User: This site mixes exposed hydrophobic side chains with charged groups and backbone atoms that need hydrogen bonds. How can a helical minibinder cover the first without stranding the rest? The target is the molybdopterin synthase sulfur carrier subunit from an Acidobacteriota bacterium.

Target: MRVNIRVFARLRDIVGAAELDRDVPTGTTAQRLWEDLVEEFPDISTYTGSISTAVNAEYAKMETVLDDGDEVAFLPPVSGGEVPGSHWVRLCLKN

Starting binder: DEEKLYDAMLQFLSNLAAKLEEAYDEGDEEDFMLLFRMLKSLLKQLKEMAKDGPSKMYEKLVKKAEKLYKKFKKLFKKLKNQ

Folding the sequences together gives this model.
């Protein structure tokens, strides 16, 4: 089956593209897809366990089983040493 | 297990908000639109979880997501009206 992978921020820098297409076995999970990416791009392994995942623009657990034609987005956490977002965004999340 | 899901969804909301601000500041309309779709979908998911569950925890997260949605909806309109 064919899936589309979209990456953001530091992942995009490491991968060298914003978007990838991959053929994967039926029954592949978001976790397995991530592991396949780590094999291709070992430097992204630092985000394992902290990556946020969406499937077709919806929040998804890593255990989510993918279907043919799915768009999988991987969002890394905010860069180390930086506070997420502007002051207003931080206050909104804090409250 | 419930707290783990709450923390993961809060982390996702935080990551979306940060990436939305970056995309807006860089003028990256394509990334902003995709990230904004994700925020809309997350708000819908959180409202369903708050409706179906007894936990006030998700109600608080819905309020955070609604505030951020209103902010980025305004920014989306500004980006489109360039």
């Amino acid at each position: 089956m064919r899936v589309n992978i979209r990456v953001f921020a530091r992942l995009r820098d490491i991968v060298g593209a914003a978007e990838l297409d991959r053929d994967v076995p039926t029954g592949t999970t978001a976790q397995r897809l991530w592991e396949d990416l780590v094999e291709e791009f070992p430097d992204i392994s630092t985000y394992t366990g902290s990556i946020s995942t969406a499937v077709n623009a919806e929040y998804a657990k890593m255990e989510t089983v993918l279907d043919d034609g799915d768009e999988v987005a991987f969002l890394p956490p905010v860069s180390g040493g930086e506070v997420p977002g502007s002051h207003w965004v931080r206050l909104c999340l804090k409250n | 297990d419930e707290e783990k899901l709450y923390d993961a969804m809060l982390q996702f909301l935080s990551n979306l908000a940060a990436k939305l601000e970056e995309a807006y500041d860089e003028g990256d309309e394509e990334d902003f639109m995709l990230l904004f779709r994700m925020l809309k979908s997350l708000l819908k998911q959180l409202k369903e979880m708050a409706k179906d569950g007894p936990s006030k925890m998700y109600e608080k997260l819905v309020k955070k997501a609604e505030k951020l949605y209103k902010k980025f909806k305004k920014l989306f309109k500004k980006l489109k009206n360039q």

Advisor: We can compare binder mutations, making each candidate from the current lead. Every structure and outcome here is a model's prediction, and none is measured.

User: What about L35→Y with L68→V? Binder L35, in helix 2, touches target F8; L68, in helix 3, rests against target V89, C92 and L93.

Advisor: That is a predicted loss, so the start remains the lead. Y35 adds target L75, but V68 only grazes target W88 and C92. Valine may be too short, though either mutation could be responsible.

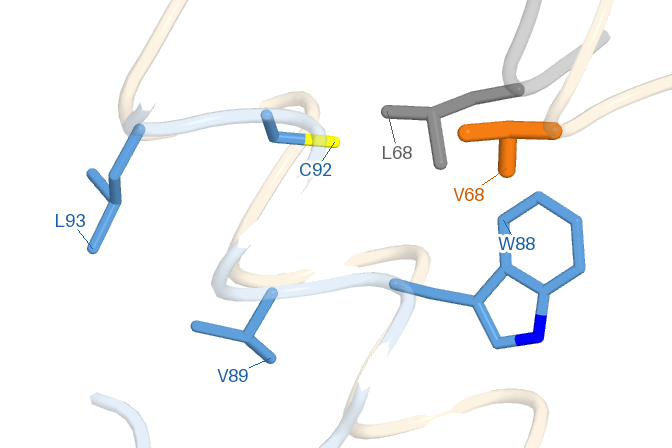
L68→V near target W88, V89, C92 and L93, with the old side chain gray, the new orange and target residues blue. The close-ups each come from a single predicted structure, whose polar contacts are dashed; a bond that most other predictions lack is treated as absent in the text.

User: And L16→F with Q45→E? L16, in helix 1, meets target L75, while Q45, in helix 2, hydrogen-bonds to the backbone of target Y59.

Advisor: Predicted affinity falls sharply, and both are dropped. The model cannot place this candidate reliably, so contacts offer no explanation.

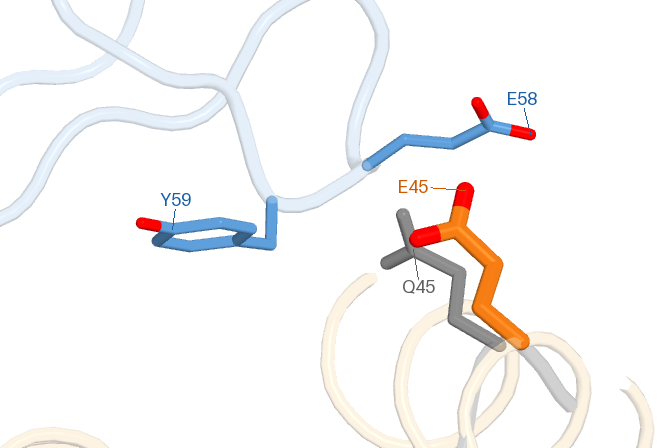
Q45→E, overlaid on the earlier pose, beside target E58 and Y59.

User: D28→M and K64→R? Loop residue D28 brushes target R12; K64, in helix 3, hydrogen-bonds to the target backbone at C92, L93 and N95.

Advisor: The pair is predicted to be tolerated, without displacing the lead. M28 stays peripheral, and R64 bonds to the backbone of target L93 and K94, plausibly one long donor replacing another.

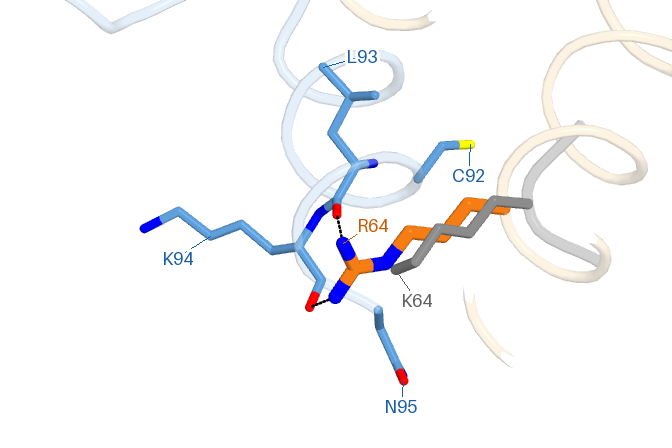
K64→R beside target C92, L93, K94 and N95.

User: What of F12→M and L68→I? F12, in helix 1, spans target S52, A54, Y59 and L75; L68 covers target V89, C92 and L93.

Advisor: Predicted affinity holds level, and the lead stands. M12 keeps only target Y59, and I68 keeps target C92 and L93. Fairly large hydrophobic replacements apparently suffice, despite touching less.

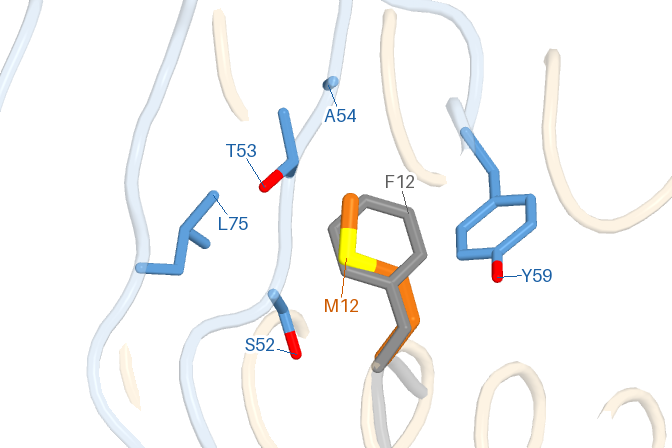
F12→M among target S52, A54, Y59 and L75.

User: Suppose that leucine changes by L68→F, alongside K71→R, whose lysine lies against target W88 and V89?

Advisor: The model finds little difference, so neither is kept. F68 adds target W88 to leucine's contacts, and R71 retains W88. The patch seems to accommodate a ring without rewarding it.

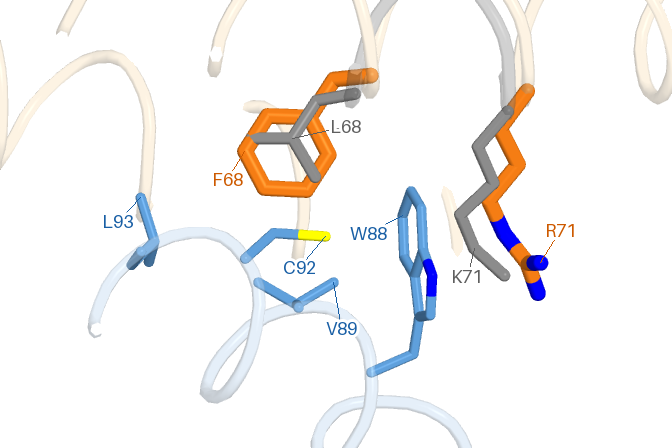
L68→F and K71→R facing target W88, V89, C92 and L93.

User: How about A8→L and L10→Y in helix 1? A8 contacts target Y59, and L10 skims target L93.

Advisor: This candidate is less likely to bind, by the model, and is set aside. Both new residues make only glancing contact, and binder L5 loses target Y59. Added bulk may shift the helix.

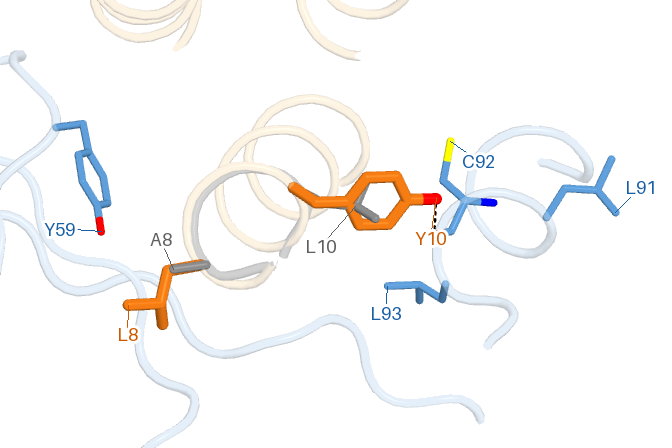
A8→L and L10→Y near target Y59 and L93.

User: M9→L with F12→Y? Both original residues touch target Y59, with F12 also reaching target S52, A54 and L75.

Advisor: A predicted gain makes this the current lead. L9 and Y12 both meet target Y59, and Y12 keeps target S52. Tyrosine may suit this partly polar surface, but several contacts disappear, leaving the gain poorly explained.

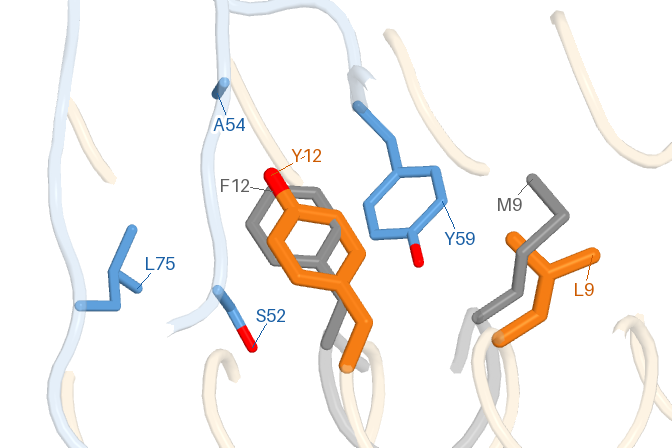
M9→L and F12→Y beside target S52, A54, Y59 and L75.

User: What happens with Y12→A and K71→Y? Here Y12 touches target S52 and Y59, and K71 touches target W88 and C92.

Advisor: They are predicted to be severely damaging and are discarded. Y71 meets target W88 and V89, but A12 scarcely reaches target Y59, which binder L9 also loses. Removing the ring probably leaves a gap.

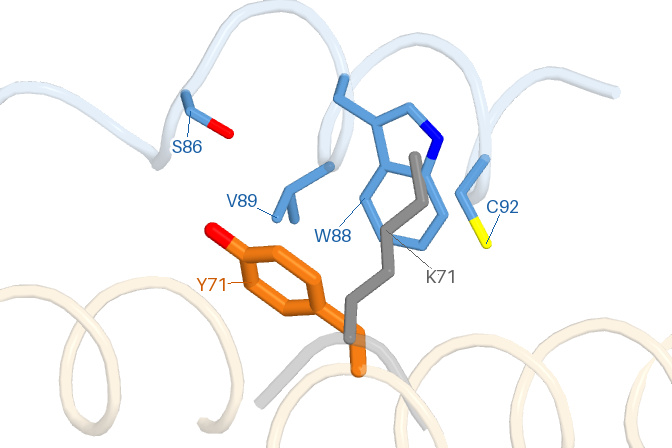
K71→Y near target W88, V89 and C92.

User: And M38→I with L68→V? M38, in helix 2, reaches target A57, A73 and L75; L68 still covers target V89, C92 and L93.

Advisor: Predicted affinity falls, leaving the lead unchanged. I38 contacts target A54 and A57, and V68 only target W88. These shorter, beta-branched residues may lack the necessary reach.

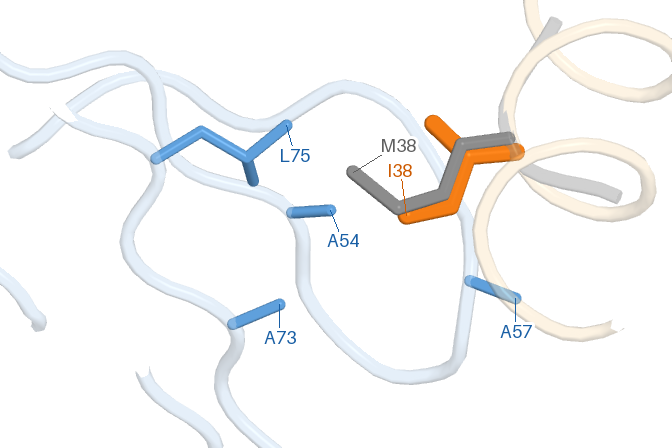
M38→I among target A54, A57, A73 and L75.

User: K19→Y and S41→R? K19, in helix 1, lies along target A9, L75 and P76, bonding to the proline's backbone. S41, in helix 2, bonds to the backbone of target A57.

Advisor: Together they are predicted to stabilize the complex, and both carry forward. Y19 preserves lysine's contacts and adds target V78. R41 rests on target A57 and forms a salt bridge with target E58. Broader hydrophobic cover and charge pairing could each contribute.

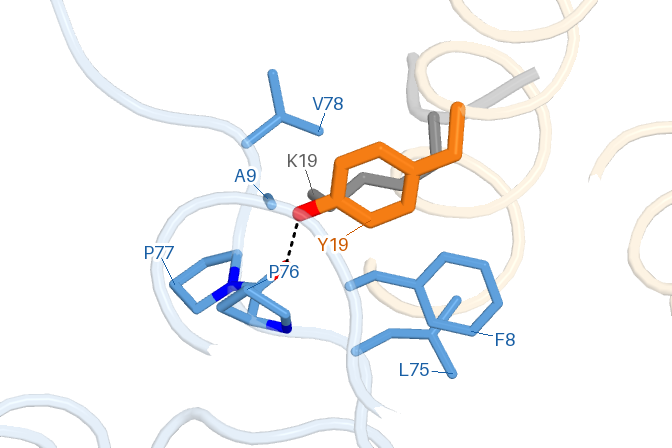
K19→Y beside target A9, L75, P76 and V78.

User: What about N15→S and E21→Q in helix 1? N15 hydrogen-bonds to target S52 and touches target L75; E21 bonds to target S86 and touches target V89.

Advisor: Predicted affinity rises, giving a new lead. S15 keeps target L75 and bonds to the backbone of target P76, while Q21 meets target G85. Binder Q11 now bonds to target S52 and the S50 backbone. Perhaps the smaller serine lets this polar network rearrange, although its effect is not isolated.

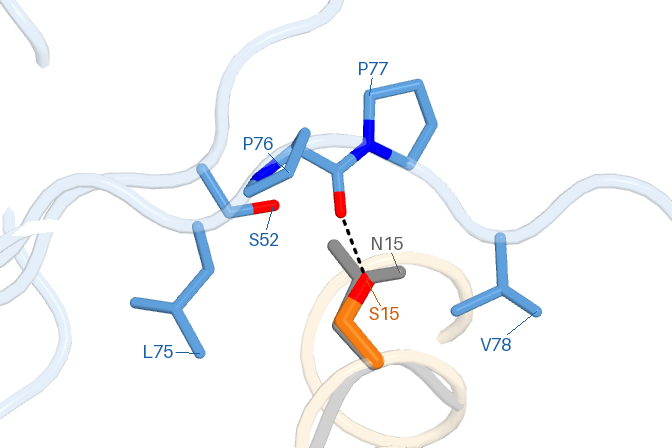
N15→S near target S52, L75, P76 and P77.

User: L9→I with M38→I? In the current lead, L9 touches target Y59 and M38 touches target A57.

Advisor: The predicted loss is large, so neither stays. I9 has no persistent contact, I38 meets target A54 and A57, and binder Y12 loses target A54 and L75. Branching close to the helical backbone may disturb the packing.

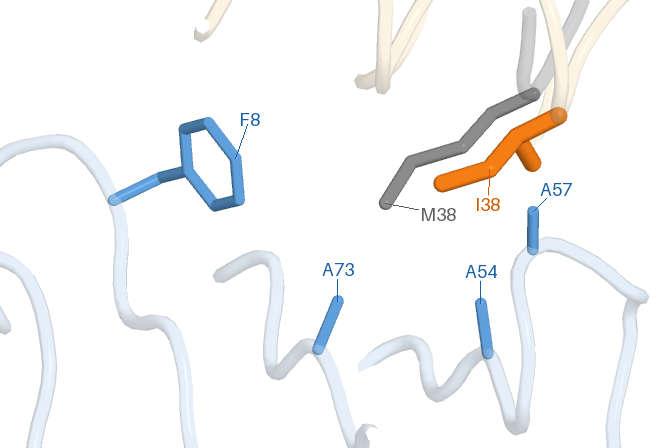
M38→I near target F8, A54, A57 and A73.

User: How do D31→E and L35→F fare in helix 2? D31 forms a salt bridge with target R12, and L35 leans on target F8.

Advisor: They are predicted to destabilize the complex and are dropped. E31 keeps the bridge and F35 adds target L75, but binder S15 loses L75 and binder Q11 loses target S52 and P77. The ring may crowd that network.

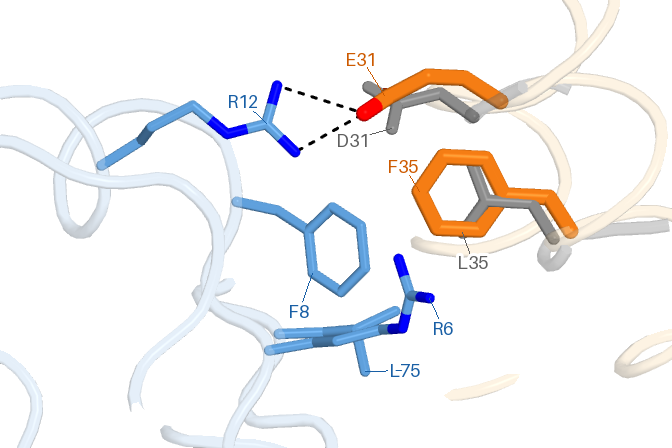
D31→E and L35→F beside target R6, F8, R12 and L75.

User: And L9→M with Q21→L? L9 contacts target Y59, and Q21 contacts target G85.

Advisor: This candidate is about as likely to bind, by the model, and the lead holds. M9 retains target Y59, while L21 moves to target V89. Methionine's adequacy hints that Y12 drove the earlier gain with L9, without proving it.

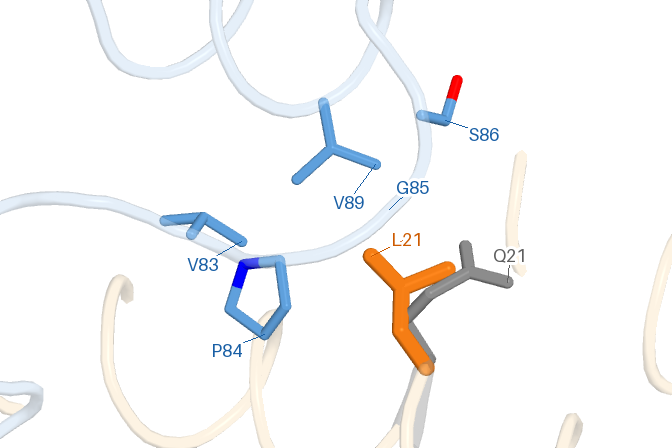
Q21→L near target G85, S86 and V89.

User: Y19→L and E22→D? Y19 covers target A9, L75, P76 and V78, and nearby E22 touches target V83.

Advisor: Predicted affinity is essentially unchanged, so neither is adopted. L19 meets target F8, L75 and V83, and D22 meets target P84. Different hydrophobic contacts may offset the lost ring and backbone hydrogen bond.

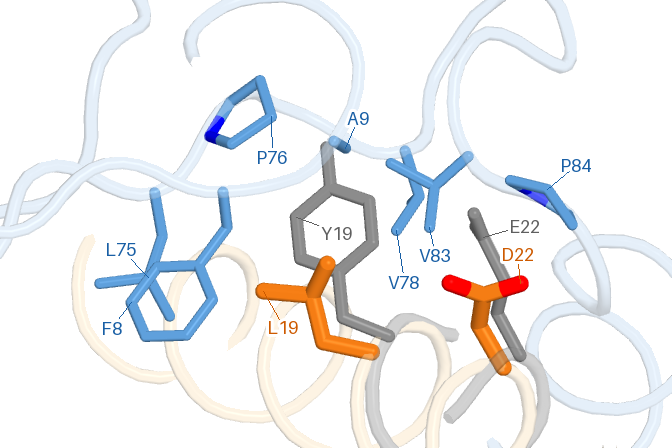
Y19→L and E22→D beside target F8, L75, P76, V83 and P84.

User: What about Y12→A with E48→K? Y12 now spans target S52, A54, Y59 and L75, while E48, in helix 2, has no lasting target contact.

Advisor: The result is far less likely to bind, by the model, and the lead stays. A12 retains only target Y59, and K48 still finds no steady partner. The missing ring is the likelier cause, though charge reversal could matter.

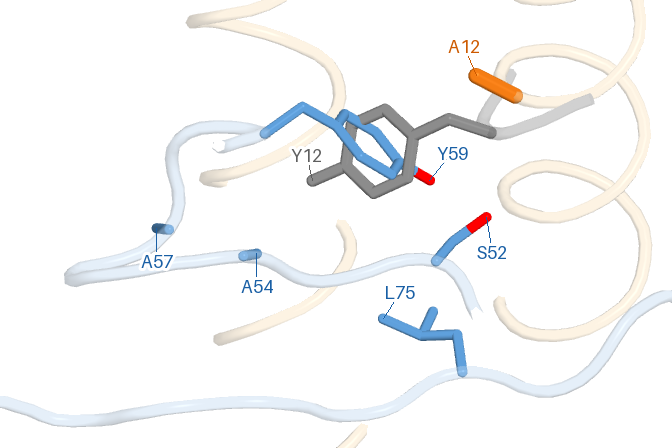
Y12→A among target S52, A54, Y59 and L75.

User: Which design is best overall, and what does this target want?

Advisor: The best carries M9→L, F12→Y, N15→S, K19→Y, E21→Q and S41→R, with a confidently modelled interface and a large predicted gain over the start.

Final binder: DEEKLYDALLQYLSSLAAYLQEAYDEGDEEDFMLLFRMLKRLLKQLKEMAKDGPSKMYEKLVKKAEKLYKKFKKLFKKLKNQ

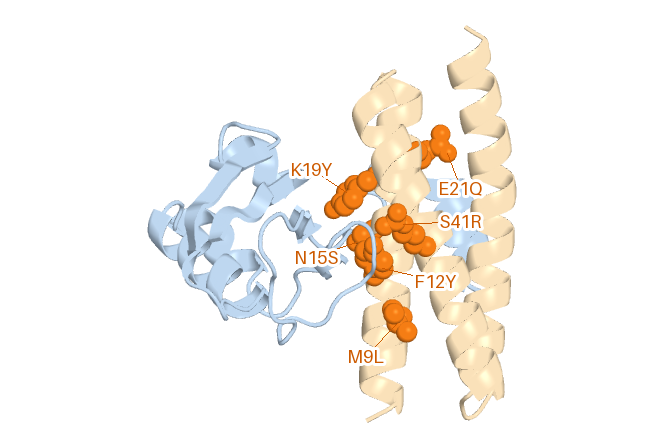
The final complex, with the target pale blue, the binder pale orange and side chains changed from the start as orange spheres.

On binder helix 1, the predictions favor a large residue at 12, with tyrosine covering target S52, A54, Y59 and L75, and leucine or methionine at 9 beside it. They favor tyrosine or leucine at 19 over target L75, and polar Q11 and S15 to hydrogen-bond with the target backbone.

On helix 2, the favored design places L35 against target F8, M38 against target A57, and R41 near target E58. Its acidic E30 and D31 pair with target R6 and R12. On helix 3, the predictions accept lysine or arginine at 64 as a donor to the target backbone, and leucine, isoleucine or phenylalanine at 68 against target C92 and L93.

They most consistently disfavor alanine at 12, isoleucine at 38 and valine at 68. Aromatics at 35, isoleucine at 9, added bulk at 8 and 10, and L16→F with Q45→E also accompany predicted losses. Because the mutations come in pairs, each single-position preference remains an inference.